# Sequence variants of a minibinder against HmoB

The target was the bacterial heme-degrading monooxygenase HmoB.

Target sequence: MKASQAIWPSFVGEPMVGSMHVVISQFVVANDMEEEVRQAFRDRPHLVDDAPGFVRMEVVCPVEEPAKFWLMTYWEDAESFQSWHRSHKYQDSHMGIPKGLKLVPGQNKIFQFNHICS

Starting binder sequence: SEYYLSEEEIEAVARIMRREPNYETAERPIRRYLARRGKPRLLQALISGQLLFLLGASPEDVLRAIFPEAQ

The two are predicted to dock like this:
Amino acid sequence: MKASQAIWPSFVGEPMVGSMHVVISQFVVANDMEEEVRQAFRDRPHLVDDAPGFVRMEVVCPVEEPAKFWLMTYWEDAESFQSWHRSHKYQDSHMGIPKGLKLVPGQNKIFQFNHICS
Amino acid sequence: SEYYLSEEEIEAVARIMRREPNYETAERPIRRYLARRGKPRLLQALISGQLLFLLGASPEDVLRAIFPEAQ
């Protein structure tokens, strides 16, 4: 069992049939570049928008933890996310990520959820 | 412990990522490389940070952000 991530039984078990799949990627900025990261996401190239099964993306920070980011992505099913995660292509440009960005080690995490309702 | 990659190691991992542009095919060569460098635990940090590529970043830029102390 991987102890450094919130590994839910559903990652090893079966996703709920017929529900959207939600993936949250968490990271924490280490070097006071939070606003640059916020602006980079506002200006992002929307590379995932063409991925089969992608529904939408939202980016949030906890009110009391402004250095922590949750990238919330919504998918038609878990297979759509896994296919994108396995197969997405790296961009040969550094235009999007803030130059000099440093993240807090050990705080990069992925959480997966069954969507229940809106 | 060692939660960093040197510039040489960053360049080596980035070269693998460019040669094997999908995670499915890049994961095993990267895992083997990191194990040879005595740093097998760093693969999980890379996996967890891959959504930074949504910003349209190069492999080097992502690796430098995830592994913040290169020395």
């Amino acid at each position: 069992m991987k102890a450094s991530q919130a590994i839910w039984p559903s990652f090893v078990g079966e996703p709920m049939v017929g529900s959207m799949h939600v993936v949250i990627s968490q990271f924490v900025v280490a070097n006071d570049m939070e606003e640059e990261v916020r602006q980079a996401f506002r200006d992002r190239p929307h590379l995932v928008d063409d991925a089969p099964g992608f529904v939408r993306m939202e980016v949030v920070c906890p009110v009391e933890e402004p250095a922590k980011f949750w990238l919330m992505t919504y998918w038609e099913d878990a297979e759509s996310f896994q296919s994108w995660h396995r197969s997405h292509k790296y961009q040969d440009s550094h235009m999007g990520i803030p130059k000099g960005l440093k993240l807090v080690p050990g705080q990069n995490k992925i959480f997966q959820f069954n969507h229940i309702c809106s | 412990s060692e939660y960093y990659l040197s510039e040489e190691e960053i360049e080596a991992v980035a070269r693998i990522m460019r040669r094997e542009p999908n995670y499915e095919t890049a994961e095993r060569p990267i895992r083997r490389y990191l194990a040879r460098r005595g740093k097998p635990r760093l693969l999980q940090a890379l996996i967890s940070g891959q959504l930074l590529f949504l910003l349209g970043a190069s492999p080097e830029d992502v690796l430098r952000a995830i592994f913040p102390e290169a020395q």

All structures and outcomes described here are predictions from a structural model and have not been verified by measurement.

1. With p.Ala57Val, in the loop after binder helix 3, computed binding went down. Ala57 had rested against target Ile97, whereas the valine candidate could not be placed reliably on the target. A branched side chain may have crowded this loop. The starting design remained the parent sequence.

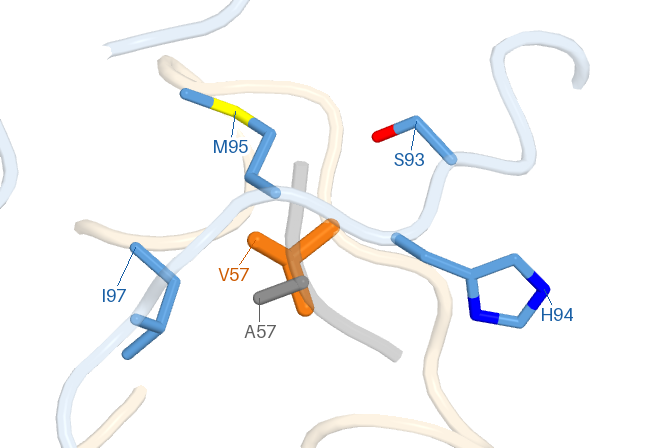
The site of p.Ala57Val, with the old side chain in gray, the new one in orange and target Ser93, His94, Met95 and Ile97 in blue. Throughout, dashed lines are the polar contacts of just the one model drawn; the text counts only contacts that most of the models share.

2. The edit p.Gln44Trp, in helix 3, left predicted binding about the same and was not kept. Neither side chain made a persistent contact with the target, so the large indole ring apparently found no surface to cover.

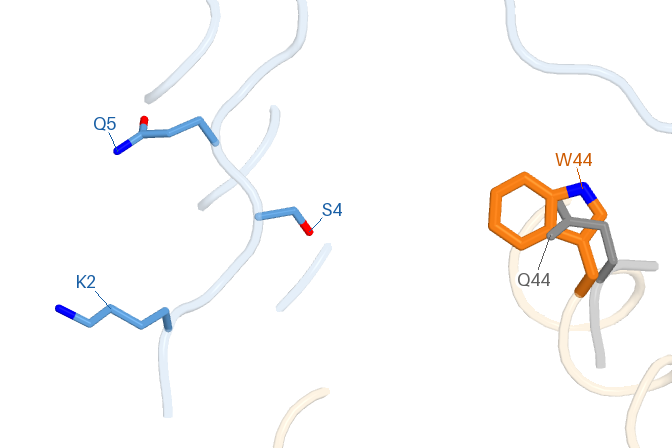
The edit p.Gln44Trp, shown with target Lys2, Ser4 and Gln5.

3. The candidate p.Gln50Arg + p.Pro68Glu was far less likely to bind, by the model, and was dropped. Binder Gln50, in helix 3, had hydrogen-bonded to target His85 and Tyr90, while Pro68, in the binder's terminal loop, had lain against target Lys102 and Pro105. No dependable complex emerged with the two new charges, and the loss could not be assigned to either edit.

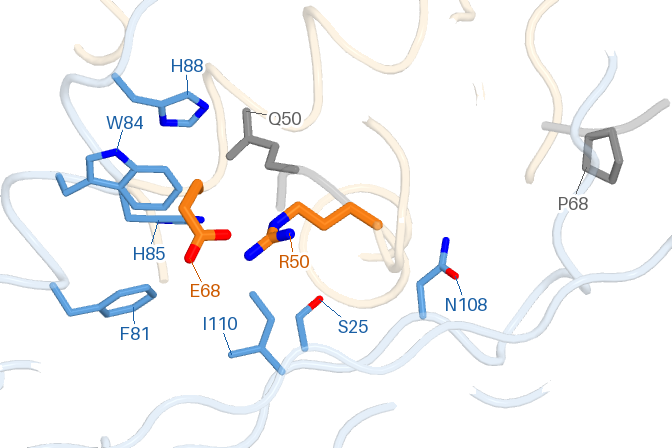
The p.Gln50Arg + p.Pro68Glu candidate laid onto the parent's pose, with target Ser25, Phe81, Trp84, His85, His88, Asn108 and Ile110.

4. Computed binding held steady with p.Asn22Gln, in the loop before helix 2. The longer amide preserved the contact with target Ser87 and also reached Lys89, but this brought no evident benefit, and the binder kept Asn22.

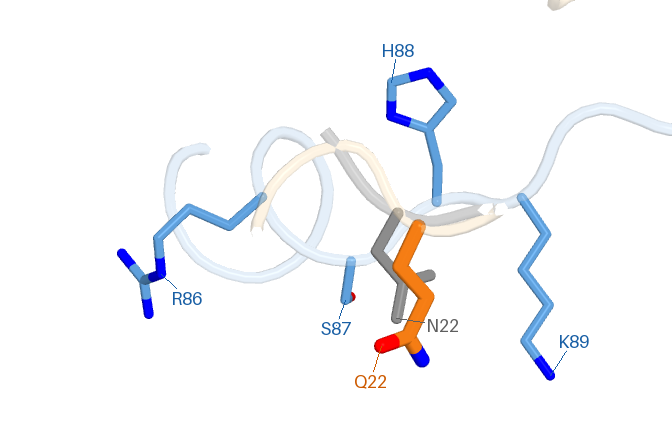
The edit p.Asn22Gln, with target Arg86, Ser87, His88 and Lys89.

5. The helix 3 candidate p.Gln50His was expected to bind about as well as the parent sequence. Histidine retained the hydrogen bond to target His85, lost the one to Tyr90 and lay against His85 and His88. Ring packing may have offset the missing bond. The edit was not adopted.

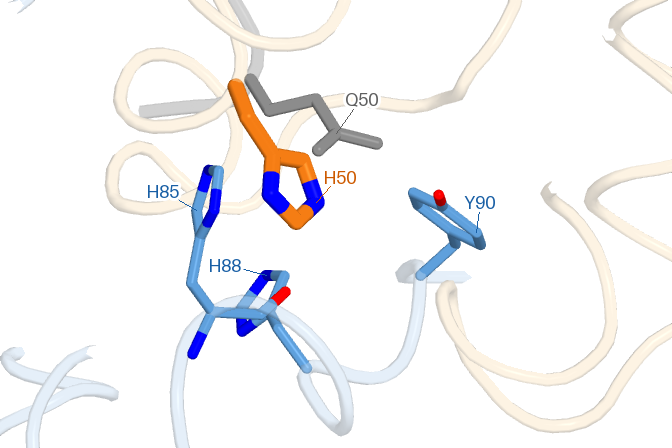
A close view of p.Gln50His with target His85, His88 and Tyr90.

6. With p.Tyr23Trp, in helix 2, the binder was predicted to bind more tightly, and this became the parent sequence. Tyrosine had only grazed target His85, Arg86 and Tyr90. Tryptophan packed against target Trp8, Arg86 and Tyr90 and formed a main-chain hydrogen bond with Arg86; another appeared between binder Gly56 and target Ser93. The larger ring probably bridged a gap that tyrosine had left open.

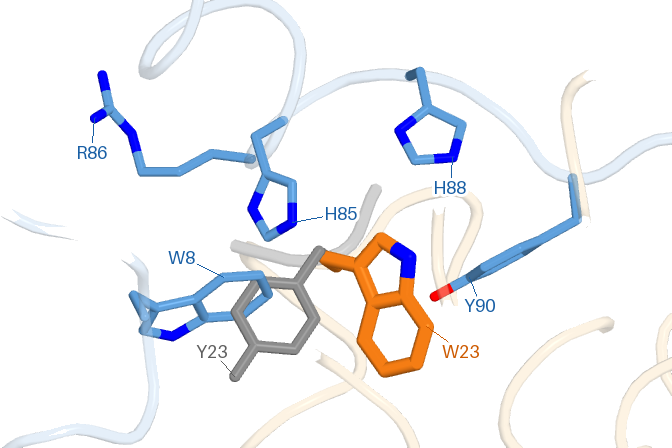
The edit p.Tyr23Trp among target Trp8, His85, Arg86, His88 and Tyr90.

7. Computed binding went up with p.Ala45Glu, in helix 3, and the edit was carried forward. Alanine had scarcely reached target Asn108, whereas glutamate hydrogen-bonded to it and contacted Gly106. This polar attachment apparently outweighed the loss of contacts from binder Trp23 and Glu27 to target Trp8, and of the hydrogen bond from binder Gln50 to target His85.

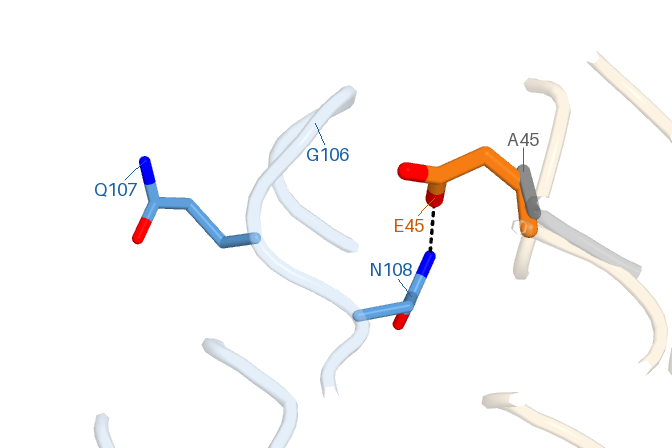
The edit p.Ala45Glu beside target Gly106, Gln107 and Asn108.

8. The loop candidate p.Ala57Ile was expected to be a weaker binder and was set aside. Isoleucine still touched target Ile97, and binder Gly56 gained a main-chain bond to target Ser93, but binder Leu55 and Asp61 lost their respective contacts with target Gly96 and Ile97. As with valine, branching close to the backbone seemed to fit poorly here.

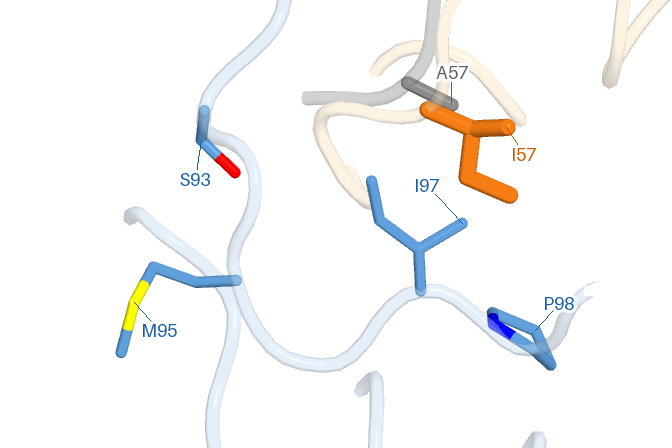
The site of p.Ala57Ile, with target Ser93, Met95, Ile97 and Pro98.

9. The edit p.Glu24Trp, in helix 2, lowered computed binding and was not kept. Both residues packed against target Arg86 and bonded to its backbone, but the neighbouring binder Trp23 lost its own bond to that backbone. Two adjacent indoles may have shifted the helix, at a cost not repaid by new contacts from binder Leu43 and Pro59 to target Ile7 and Tyr90, respectively.

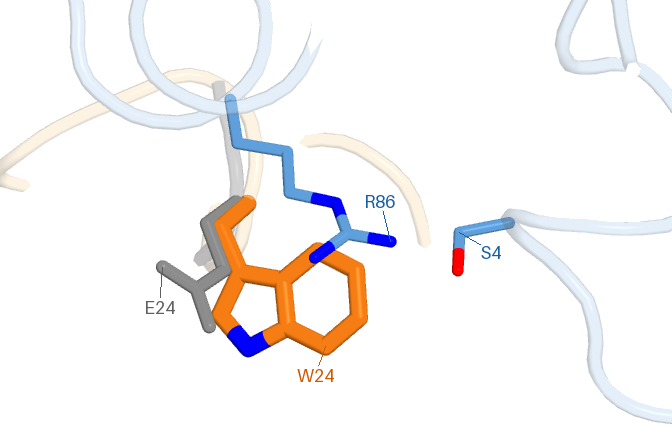
A close view of p.Glu24Trp with target Ser4 and Arg86.

10. The candidate p.Leu51Phe + p.Leu54Glu, both in helix 3, was predicted to bind more tightly and became the parent sequence. Phe51 kept leucine's contacts with target Ser25 and Trp84 and added Leu71, Thr73 and Phe81. Binder Leu54 had touched target Val48, Met57 and Trp84; glutamate instead lay against Leu47 and Val48 and hydrogen-bonded to their backbone. Fuller packing of a largely nonpolar pocket and pairing of a carboxylate with backbone amides were both plausible gains, which this candidate could not separate.

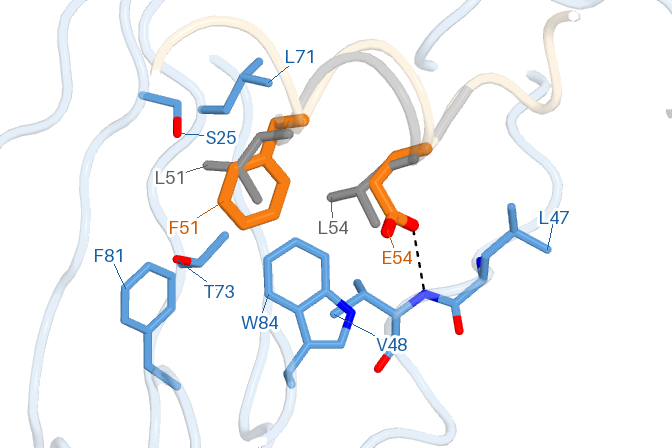
The edits p.Leu51Phe + p.Leu54Glu, with target Ser25, Leu47, Val48, Leu71, Thr73, Phe81 and Trp84.

11. On this parent sequence, the loop edit p.Asn22Gln sent computed binding down sharply and was discarded. As in candidate 4, glutamine touched target Ser87 and added Lys89, although here binder Trp23 lost contact with target His85. These small changes did not explain so large a drop from a previously neutral edit.

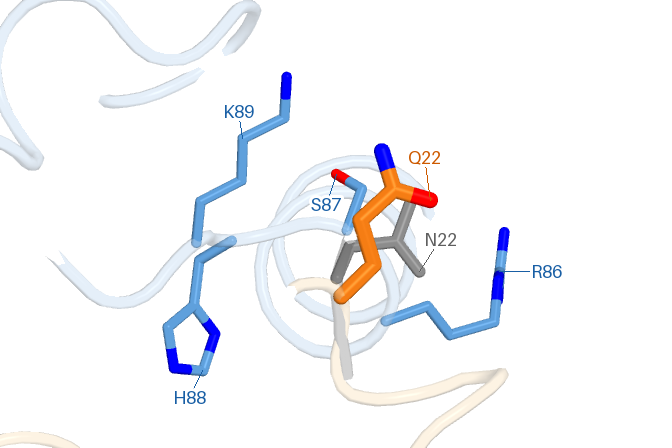
The site of p.Asn22Gln, with target Arg86, Ser87, His88 and Lys89.

12. With p.Glu54Asp, in helix 3, the candidate was expected to be a much weaker binder, so glutamate stayed. Aspartate kept the backbone hydrogen bonds to target Leu47 and Val48 and even added a salt bridge with Arg44. However, binder Glu45 and Leu55 lost packing against target Asn108 and Ile97, respectively. Reaching the same backbone with a shorter side chain may have pulled the helix out of position.

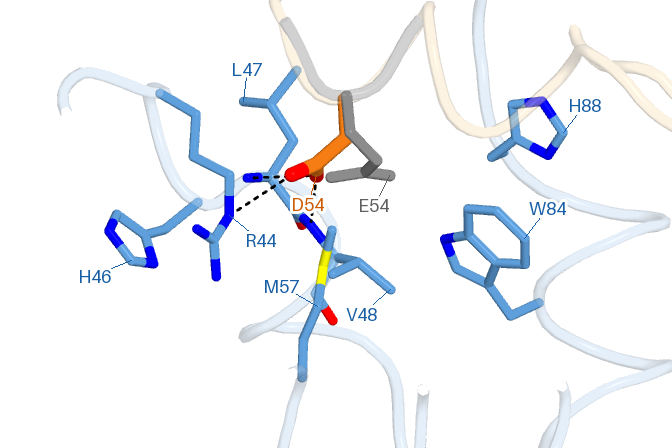
The edit p.Glu54Asp among target Arg44, His46, Leu47, Val48, Met57, Trp84 and His88.

13. The helix 4 edit p.Val62Thr made binding less likely, by the model, and was dropped. Both residues only brushed target Ile97, so the contacts offered no explanation. Threonine's hydroxyl may have been unfavorable in a nonpolar setting.

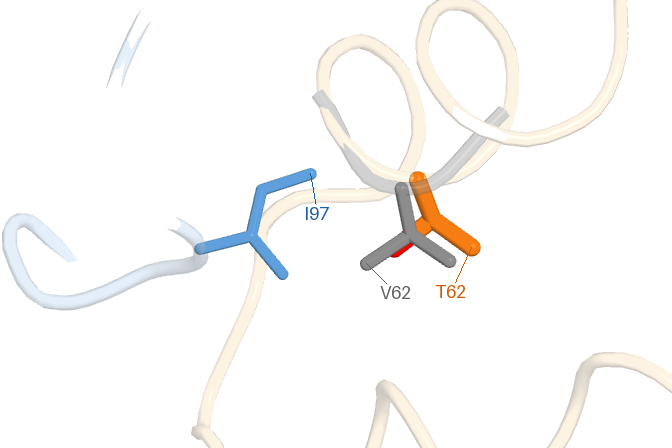
The edit p.Val62Thr, shown with target Ile97.

14. Computed binding rose with p.Pro68Ala, in the terminal loop, and the edit was carried forward. Alanine made only marginal contact with target Lys102, against which proline had packed. Elsewhere, binder Tyr4 met target Pro105 and binder Glu45 gained hydrogen bonds to target Gln107 and Asn108, while binder Tyr3 and Trp23 lost contact with target Gly106 and Tyr90, respectively. Removing the rigid ring may have let the binder settle against the target's Pro105–Asn108 loop.

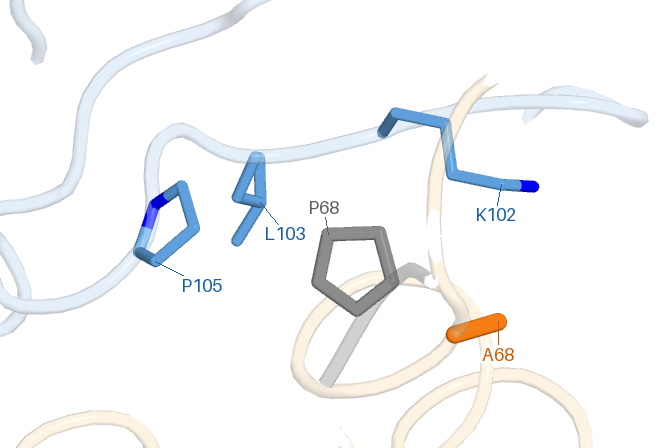
A close view of p.Pro68Ala with target Lys102, Leu103 and Pro105.

15. At the same position, p.Ala68Gly made no appreciable difference to predicted binding, and alanine was retained. Glycine likewise hardly reached target Lys102, though binder Arg64 gained a backbone hydrogen bond to that residue. This suggested that the absence of proline mattered more than alanine's methyl group.

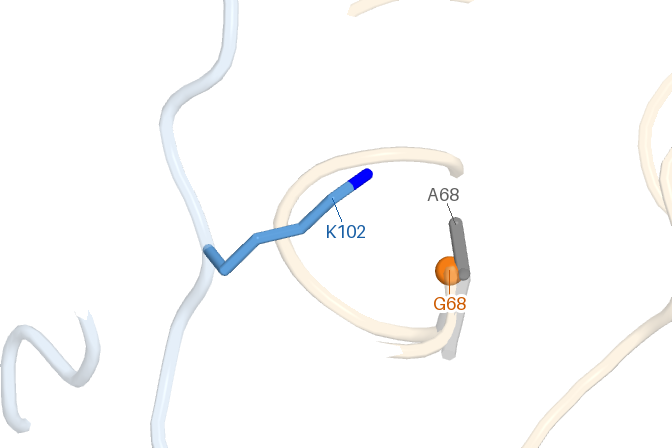
The edit p.Ala68Gly beside target Lys102.

16. The helix 3 candidate p.Glu45Phe was predicted to bind more weakly and was not kept. Phenylalanine still lay against target Gly106 and Asn108, and its main chain still bonded to Asn108. The ring could not, however, replace glutamate's hydrogen bonds to the backbone of target Gly106, Gln107 and Asn108, which probably accounted for the decline.

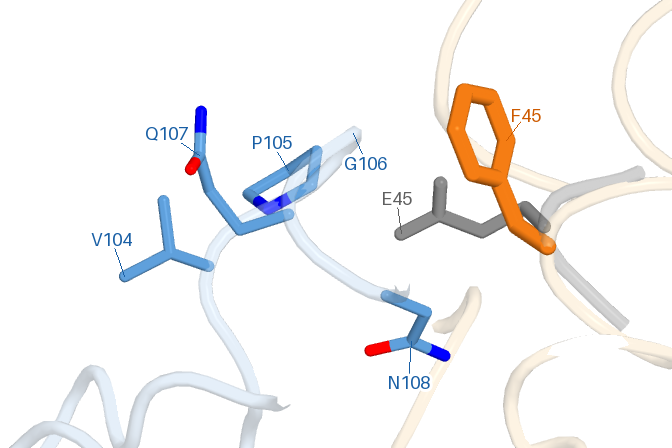
The site of p.Glu45Phe, with target Val104, Pro105, Gly106, Gln107 and Asn108.

17. Computed binding fell with p.Glu54Phe, also in helix 3, leaving the parent sequence unchanged. The ring contacted target Val48, Met57, Leu71, Thr73 and Trp84 but gave up the backbone bonds to Leu47 and Val48. Binder Phe51 also exchanged target Thr73 for Phe27, suggesting that the two binder rings competed for space. Broader nonpolar contact apparently did not replace the polar anchor.

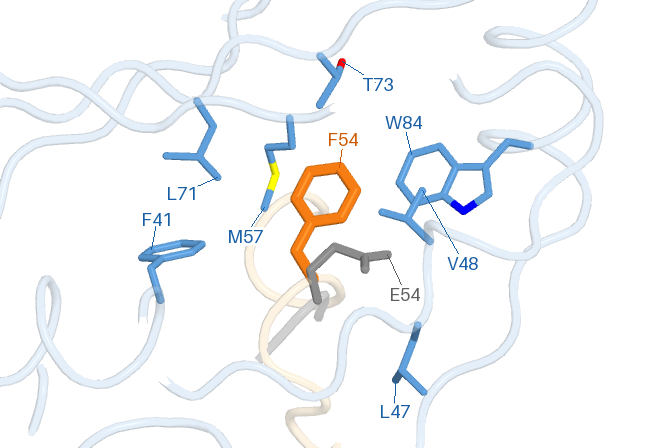
The edit p.Glu54Phe among target Phe41, Leu47, Val48, Met57, Leu71, Thr73 and Trp84.

18. The candidate p.Glu24Lys + p.Phe51Val, in helices 2 and 3, was about as likely to bind as the parent sequence, by the model, and was not adopted. Lysine preserved the packing and main-chain bond with target Arg86 despite the reversed charge. Valine kept target Ser25 and Leu71 and added Phe27 but lost Thr73, Phe81 and Trp84, while binder Glu54 gained a hydrogen bond to target Trp84. An aromatic ring thus seemed dispensable at position 51, although the two edits may have offset each other.

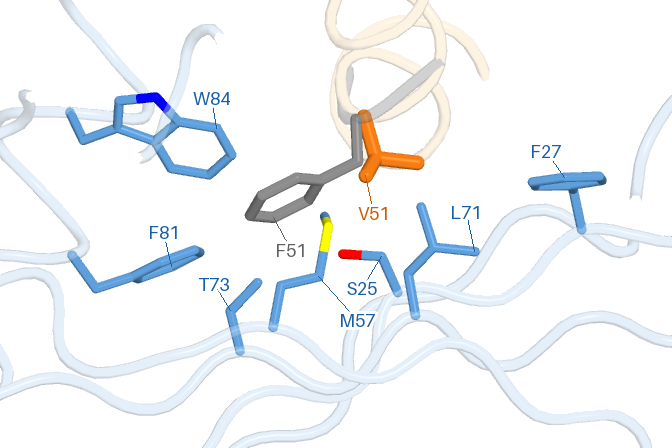
The p.Phe51Val edit, with target Ser25, Phe27, Met57, Leu71, Thr73, Phe81 and Trp84.

19. Predicted binding was essentially unchanged by p.Arg18Lys, in helix 1, and arginine stayed. Arg18 had formed a salt bridge with target Asp92, whereas lysine made no lasting target contact. That ion pair therefore appeared to contribute little.

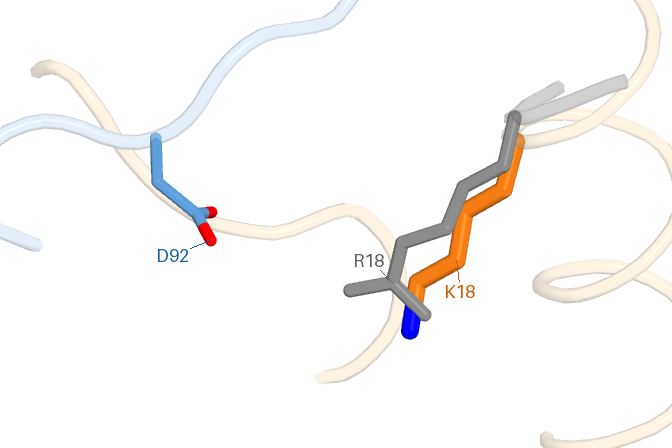
A close view of p.Arg18Lys with target Asp92.

The best design overall was candidate 14, which carried p.Tyr23Trp + p.Ala45Glu + p.Leu51Phe + p.Leu54Glu + p.Pro68Ala. It was predicted to bind far more tightly than the starting design, and its interface was modelled with confidence.

Final binder sequence: SEYYLSEEEIEAVARIMRREPNWETAERPIRRYLARRGKPRLLQELISGQFLFELGASPEDVLRAIFAEAQ

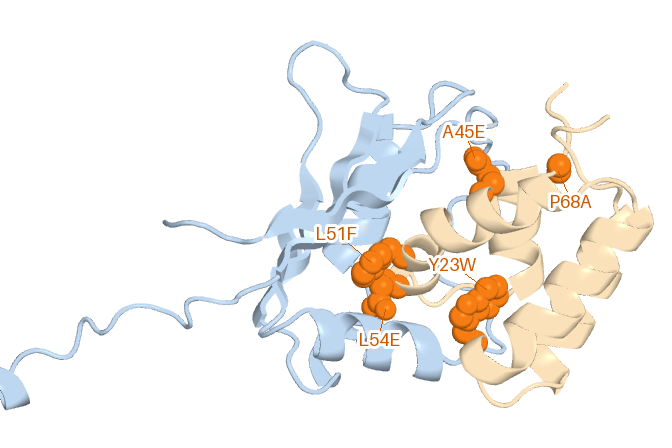
The whole final complex, with the target in pale blue, the binder in pale orange and side chains that differ from the start as orange spheres.

Taken together, the predictions favored a binder whose helix 3 combined a nonpolar face with two polar anchors. Binder Phe51, Leu52 and Leu55 covered a largely hydrophobic target surface that included Phe27, Phe41, Leu71, Trp84 and Ile97; valine was tolerated at position 51 alongside a second edit. Binder Glu45 and Glu54 hydrogen-bonded to target backbone at Gly106–Asn108 and Leu47–Val48, respectively. Both sites preferred glutamate to phenylalanine, and position 54 strongly preferred it to the shorter aspartate.

Elsewhere on the binder, the predictions favored tryptophan at 23 against target Arg86, alanine at 57 and valine at 62 beside target Ile97, and alanine or glycine over proline at 68. They disfavored branched side chains at 57, tryptophan at 24, threonine at 62, arginine at 50 combined with glutamate at 68, and, in the later background, glutamine at 22. Added contacts, even a salt bridge, did not ensure better computed binding, so the predictions favored side chains that reached the target while leaving the main anchors and their neighbours in place.